Mutating a nanobody against a DUF465 protein

The binder covers two helical stretches of its target and the loop between them, a surface where hydrophobic side chains mingle with lysines. The target is a DUF465 domain-containing protein from Desulfovibrionales. All structures and binding effects here are inferred by computation, not observed.

Target: MEQYELDLITKYGDQDPQIKELWEEHLSLERELERFANKPFLSPQEESQMKEIKKRKLAGKSKLQDLLEEYRKREA

Starting nanobody: QVQLVESGGGLVQAGDSLTLSCAASGRTSSIKYLGWFRQHPGKEREFVASINAKGGSTYYADSVKGRFTISRDDVKNMVYLQMNSLKPEDTAVYYCAAKARIIDDGDIYYANYWGQGTQVTVSS

The predicted pose of the binder on its target:
Amino acid sequence: MEQYELDLITKYGDQDPQIKELWEEHLSLERELERFANKPFLSPQEESQMKEIKKRKLAGKSKLQDLLEEYRKREA
Amino acid sequence: QVQLVESGGGLVQAGDSLTLSCAASGRTSSIKYLGWFRQHPGKEREFVASINAKGGSTYYADSVKGRFTISRDDVKNMVYLQMNSLKPEDTAVYYCAAKARIIDDGDIYYANYWGQGTQVTVSS
């Protein structure tokens, strides 16, 4: 996430439920990923979990960026 | 991002020793753990040994403890498995493995990387 996107989330996140929900999911997925940082090798189940987390993050990040771009245009 | 190439497999007799080697290339600084797995005919891969890329801590499966030793050469990006007192039960395809930290589109993920495998056959 770029700094201007973080600034928009700070500014509009409390008043836009879509931005808030997408950002909270993003942070939740980041916390899930931390579980794998110091584990040795991933099990087959953990490899599947990692792929799913990546898909969810990319999808949510894309939706969030689209919403933030609409706010950025209003401020331009 | 990480490539692993094993060597040193072959046919040996029970009681013999054998050393497996694995050359790591690519983004080797991303590697957090190196290790060896093996796959017996008709079975799933099983853990054999691992070494932490930071600090060098080692772990072994109970079935190989005391007989196998994992080591590495950070300068050459090599990992080794010294196999002593080999038994017919050790017959398997041995895979070099790495767990790496990957940055993709600004986000951090983790993945396993595998070599192609090297056959070890121990005859009675």

Numbering runs sequentially along each chain, without an antibody scheme. Each step mutates the template, the best design so far, and is compared with it. Mutated residues are always the binder's.

Problem 1. CDR1's Tyr33 hydrogen-bonds to the target's Asn38 backbone and touches Pro40 and Phe41. Does Y33F tend to improve or spoil predicted binding?

Solution. It seems to do neither, so the template stays. Phenylalanine loses the hydrogen bond but lies along target residues Asn38 to Phe41, suggesting that the hydroxyl is dispensable.

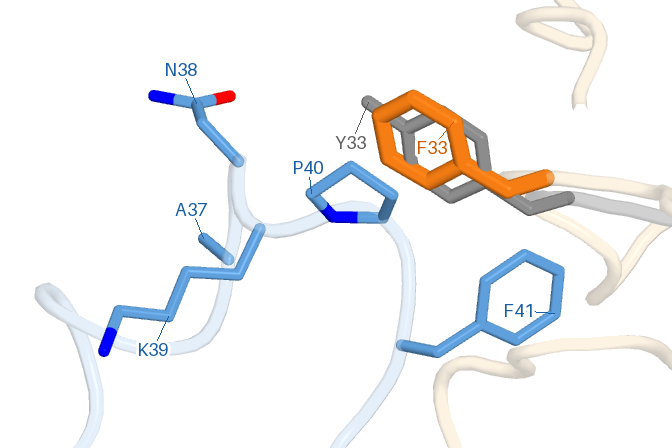
Y33F beside target residues Ala37 to Phe41, with the old side chain gray, the new orange and the target blue. Throughout, dashed lines are the polar contacts of just the one model drawn; some don't hold up in repeat predictions, and the text doesn't count them.

Problem 2. In CDR3, Asp105's backbone hydrogen-bonds to target Lys61, while Asn112 touches target Phe41 and hydrogen-bonds to Glu47 and the Leu42 backbone. Do D105G and N112H together leave predicted binding better or worse?

Solution. Far worse, with no reliable placement of the binder. Glycine may loosen the loop, or histidine may disrupt the hydrogen bonds; this step cannot separate them.

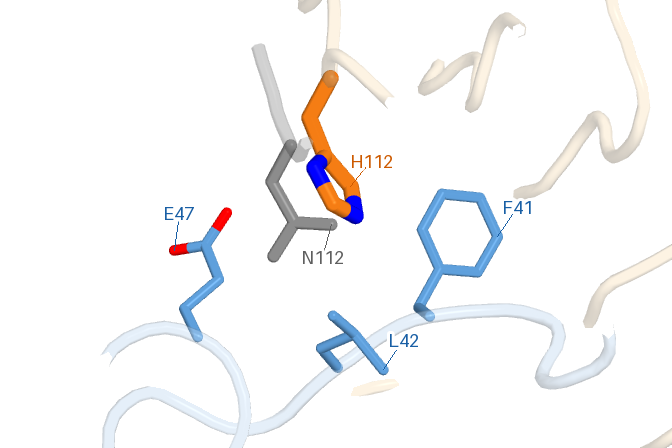
N112H with target Phe41, Leu42 and Glu47.

Problem 3. CDR1's Leu34 only grazes target Phe41. True or false: relative to the template, L34I would favor predicted binding.

Solution. False; it strongly disfavors it, leaving the binding geometry uncertain. So slight a contact does not explain this. Perhaps isoleucine's branching near the backbone disturbs the nanobody's own packing.

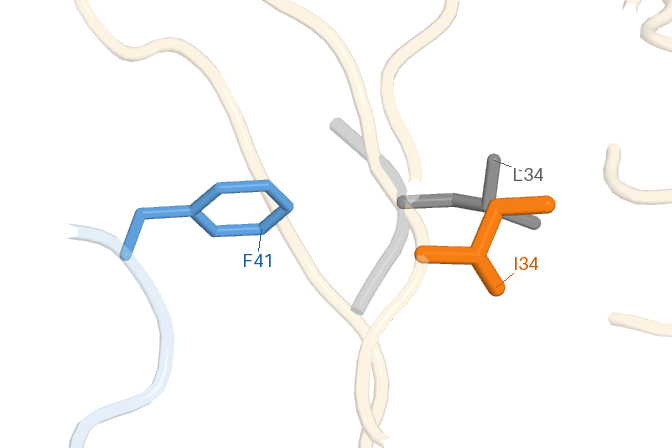
L34I with target Phe41.

Problem 4. In CDR3, Ala97 touches target Phe41, and Asp107 forms salt bridges with target Lys57 and Lys61 near the like-charged Glu30. True or false: A97T with D107Q strengthens predicted binding.

Solution. False; it gets much weaker, and no dependable complex emerges. Threonine may crowd Phe41, and glutamine cannot form salt bridges, but neither mutation is tested alone.

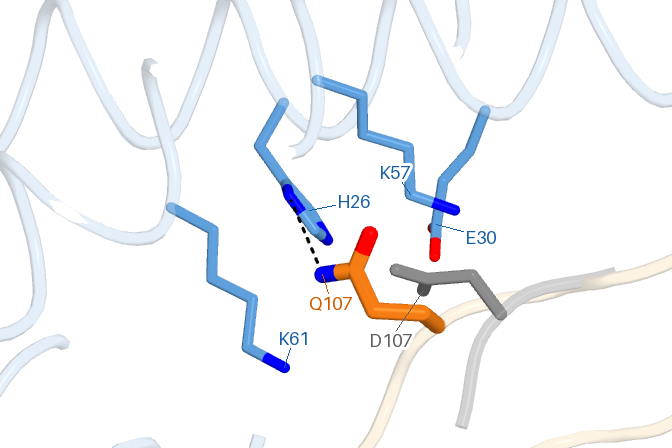
D107Q with target His26, Glu30, Lys57 and Lys61.

Problem 5. Asp107 pairs with those lysines, and CDR3's Tyr110 rests against target Phe36, Ala37 and Met50. Does D107S with Y110F tend to improve or spoil predicted binding?

Solution. It spoils it badly, and the binder finds no convincing position. The pair removes a charge and a phenolic hydroxyl, and either loss could matter.

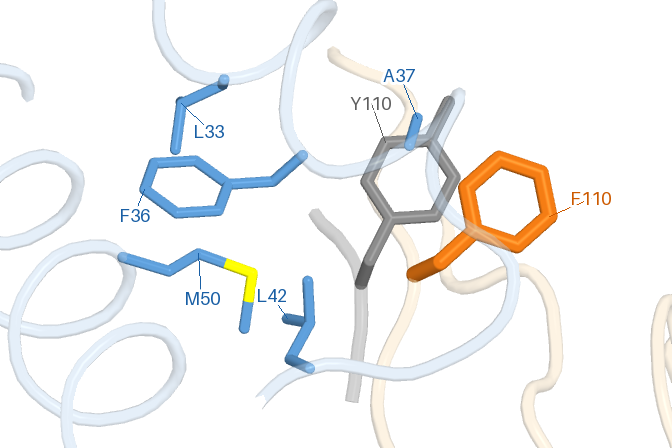
Y110F with target Leu33, Phe36, Ala37, Leu42 and Met50.

Problem 6. Asn112 nestles against target Phe41, Leu42 and Glu47. Does N112H alone leave predicted binding better or worse?

Solution. Far worse, again without a trustworthy arrangement. This mutation suffices to account for step 2, leaving D105G's effect unknown. A bulkier ring probably cannot reproduce the small amide's hydrogen bonds.

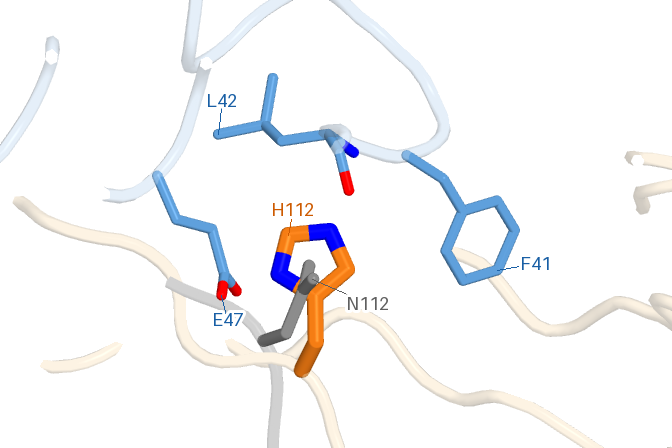
N112H with target Phe41, Leu42 and Glu47.

Problem 7. Leu34 skims target Phe41, and Asn112 bonds to target Leu42 and Glu47. True or false: L34M with N112Q would favor predicted binding.

Solution. False; the pair heavily disfavors it, and the complex is unresolved. Glutamine's extra carbon may push its amide out of register, though methionine could equally be responsible.

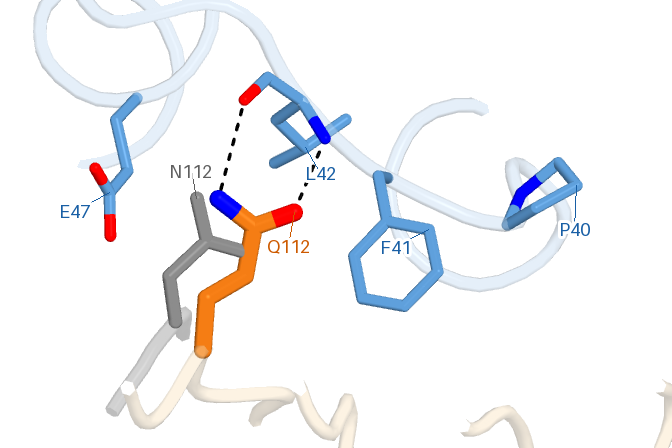
N112Q with target Pro40, Phe41, Leu42 and Glu47.

Problem 8. CDR3's Tyr109 lies against target Leu33, Met50 and Lys54. True or false: Y109Q strengthens predicted binding.

Solution. False; it weakens sharply, with no credible docking. A flexible polar side chain probably cannot replace a broad ring over these hydrophobic groups and the lysine's carbon chain.

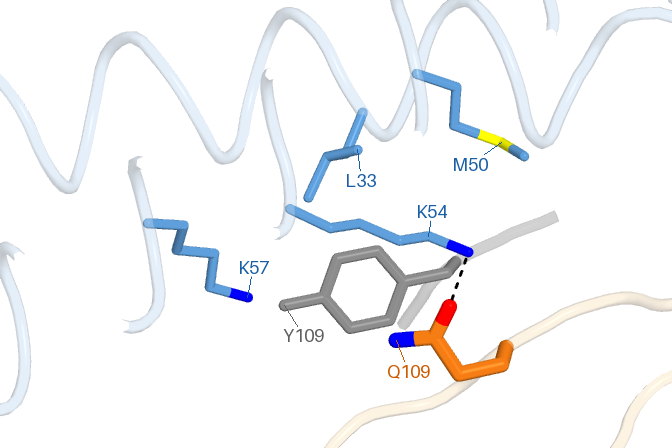
Y109Q with target Leu33, Met50, Lys54 and Lys57.

Problem 9. CDR3's Lys99 hydrogen-bonds to the backbones of target Phe36, Ala37 and Lys39 and runs alongside Lys39, Pro40 and Phe41. Does K99W tend to improve or spoil predicted binding?

Solution. It spoils it severely, leaving the binder's position in doubt. Lysine's ammonium group probably caps the carbonyl oxygens exposed where the target helix ends, which bulky, neutral tryptophan cannot imitate.

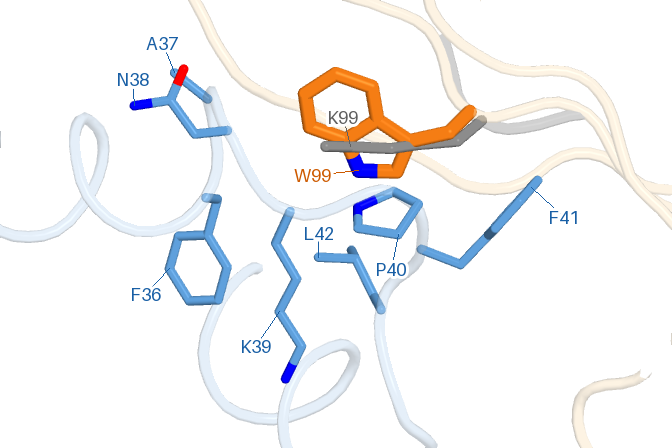
K99W with target residues Phe36 to Leu42.

Problem 10. Tyr110 covers target Phe36, Ala37 and Met50. Does Y110L leave predicted binding better or worse?

Solution. Far worse, with no well-defined complex. Leucine is hydrophobic but shorter, so this site may need tyrosine's flat ring, its hydroxyl or both.

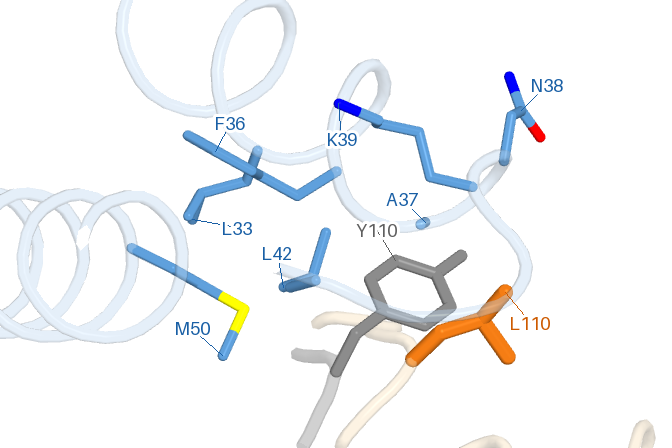
Y110L with target Leu33, Phe36 to Lys39, Leu42 and Met50.

Problem 11. CDR1's Gly35 makes only marginal contact with target Phe41. True or false: G35N would favor predicted binding.

Solution. True, and this design becomes the template. Asparagine hydrogen-bonds to the target's Pro40 backbone, apparently using space that glycine left empty. The gain comes even though binder Tyr33 loses contact with target Phe41, and binder Lys99 no longer presses against target Lys39.

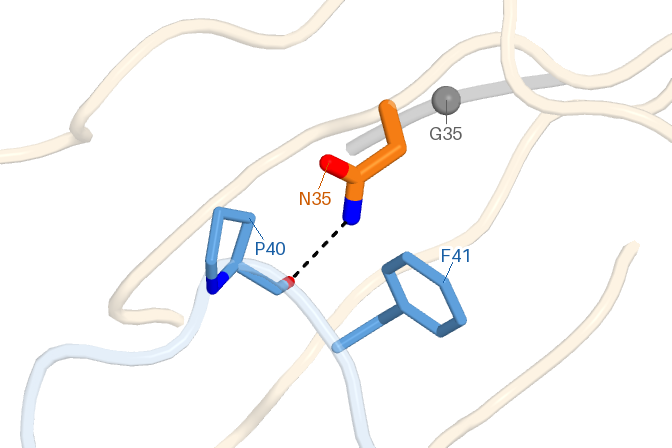
G35N with target Pro40 and Phe41.

Problem 12. Lys99 retains its three backbone partners, and Tyr110 sits on target Phe36, Ala37 and Met50. True or false: K99V with Y110H strengthens predicted binding.

Solution. False; it becomes much weaker, and the binder cannot be placed reliably. Valine's side chain offers no hydrogen bonds, and histidine is smaller and more polar than tyrosine. Either could be the cause.

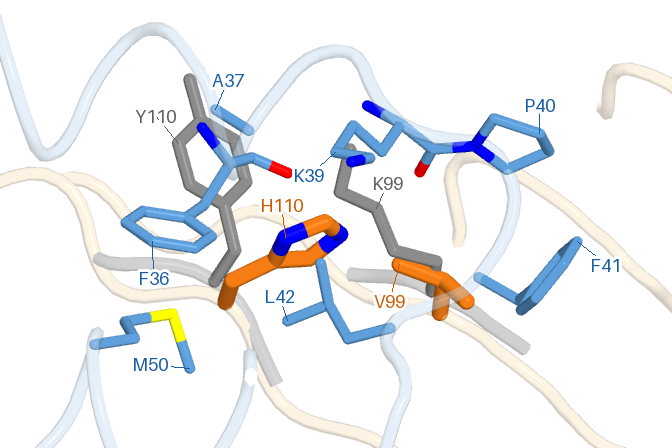
Y110H and K99V with target Phe36, Ala37, Lys39 to Leu42 and Met50.

Problem 13. Tyr33 now lines target Asn38, Lys39 and Pro40, still bonding to Asn38, while Tyr109 meets target Leu33, Met50 and Lys54. Does Y33R with Y109N tend to improve or spoil predicted binding?

Solution. It spoils it greatly, yielding no persuasive structure. Losing ring 109 echoes step 8, but arginine also brings positive charge near target Lys39, so the cause is unsettled.

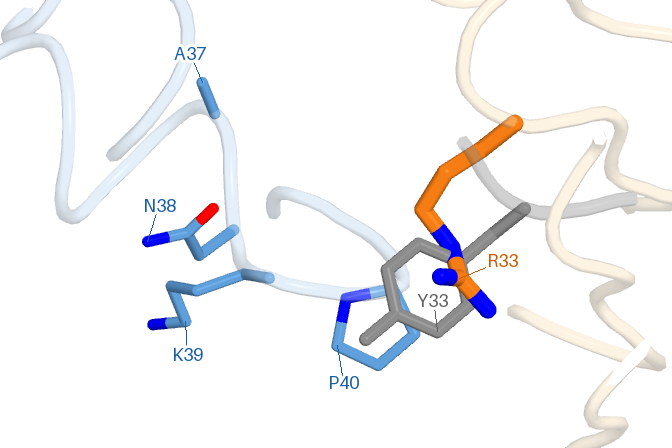
Y33R with target residues Ala37 to Pro40.

Problem 14. Tyr33 bonds to target Asn38, and Asp107 sits between attractive target lysines and repulsive Glu30. Do Y33F and D107V together leave predicted binding better or worse?

Solution. Better, and both enter the template. Phe33 keeps the loop contacts without the hydrogen bond. Val107 gives up the salt bridges, escapes the repulsion and rests against target Lys57 and Leu58. Binder Ile108 now touches target Leu33, which Tyr109 releases, and its backbone hydrogen-bonds to Lys57. Binder Lys99 regains its packing against target Lys39.

Y33F was neutral on the earlier template, which hints that valine drives the gain without proving it. Position 107 evidently needs no charge here and may prefer hydrophobic contact, which polar glutamine and serine supply poorly.

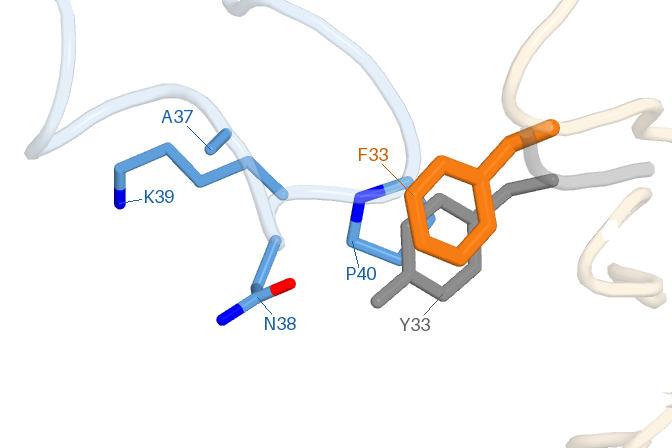
Y33F with target residues Ala37 to Pro40.

Problem 15. Neither the binder's Lys32 in CDR1 nor its Lys54 in CDR2 touches the target consistently. True or false: K32N with K54R would favor predicted binding.

Solution. False; it is essentially unaffected, and the template stays. Asn32 brushes target Ala37, Arg54 finds no lasting partner, and binder Ser50 meets target Pro40. Both mutated positions seem peripheral.

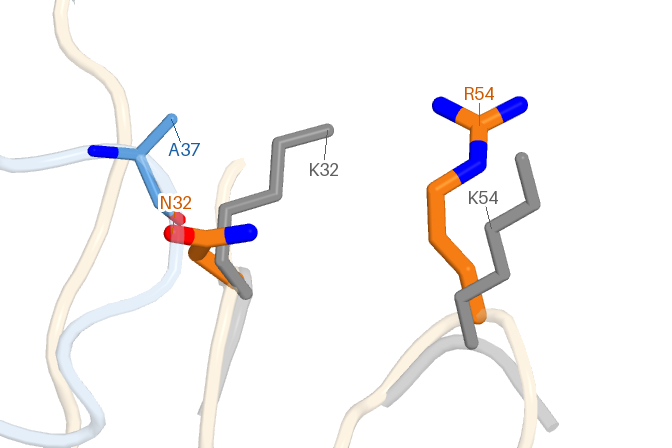
K32N and K54R with target Ala37.

Problem 16. Phe33 lies along target Asn38 to Pro40, and Tyr110 now contacts target Leu33, Phe36, Ala37 and Met50. True or false: F33I with Y110H strengthens predicted binding.

Solution. False; it drops steeply, with no clear binding mode. Both mutations shrink a large aromatic side chain and probably reduce surface coverage, but their shares are unknown.

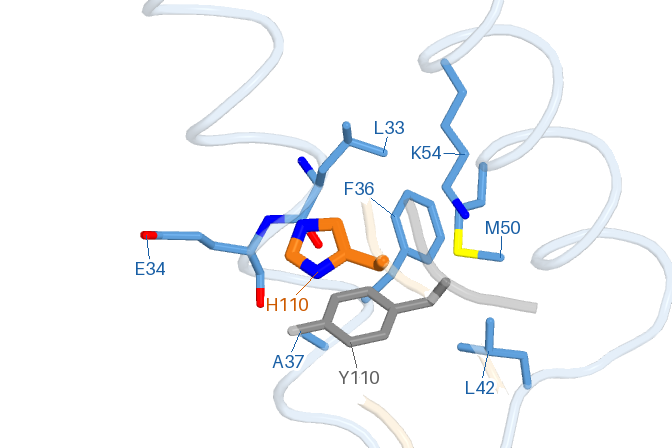
Y110H with target Leu33, Glu34, Phe36, Ala37, Leu42, Met50 and Lys54.

The best design comes from step 14 and carries Y33F, G35N and D107V. It is predicted to bind far better than the start, with moderate confidence in the modelled interface.

Final nanobody: QVQLVESGGGLVQAGDSLTLSCAASGRTSSIKFLNWFRQHPGKEREFVASINAKGGSTYYADSVKGRFTISRDDVKNMVYLQMNSLKPEDTAVYYCAAKARIIDDGVIYYANYWGQGTQVTVSS

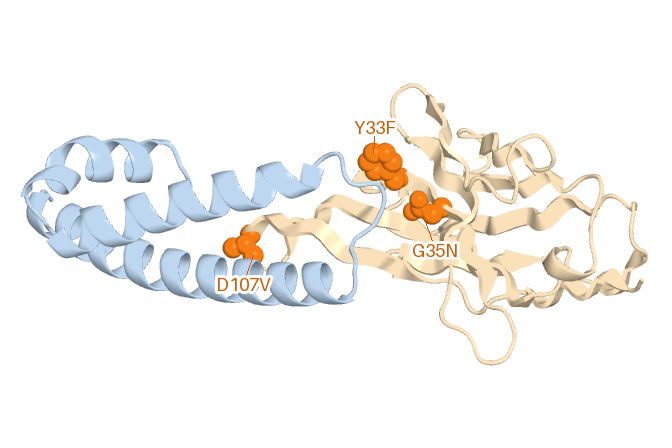
The final complex, with the target pale blue, the binder pale orange and the side chains differing from the start as orange spheres.

At the target's loop, the predictions favor well-placed hydrogen bonds to the backbone, supplied by binder Lys99, Asn35 and Asn112. Binder position 33 accepts either tyrosine or phenylalanine. Target Phe41 is enclosed by binder Phe37, Ala97, Lys99, Asn112 and Trp114.

On the target's helices, they favor tyrosines at binder positions 109 and 110 and, more tentatively, hydrophobic valine at 107 beside Ile108. Binder Asp104 keeps a salt bridge to target Lys54, though its value is untested.

The predictions argue against bulky rings at binder positions 99 and 112, glutamine at 109, leucine at 110 and isoleucine at 34, each of which fares badly alone. Substitutions that fare badly only in pairs remain suspect but unproven.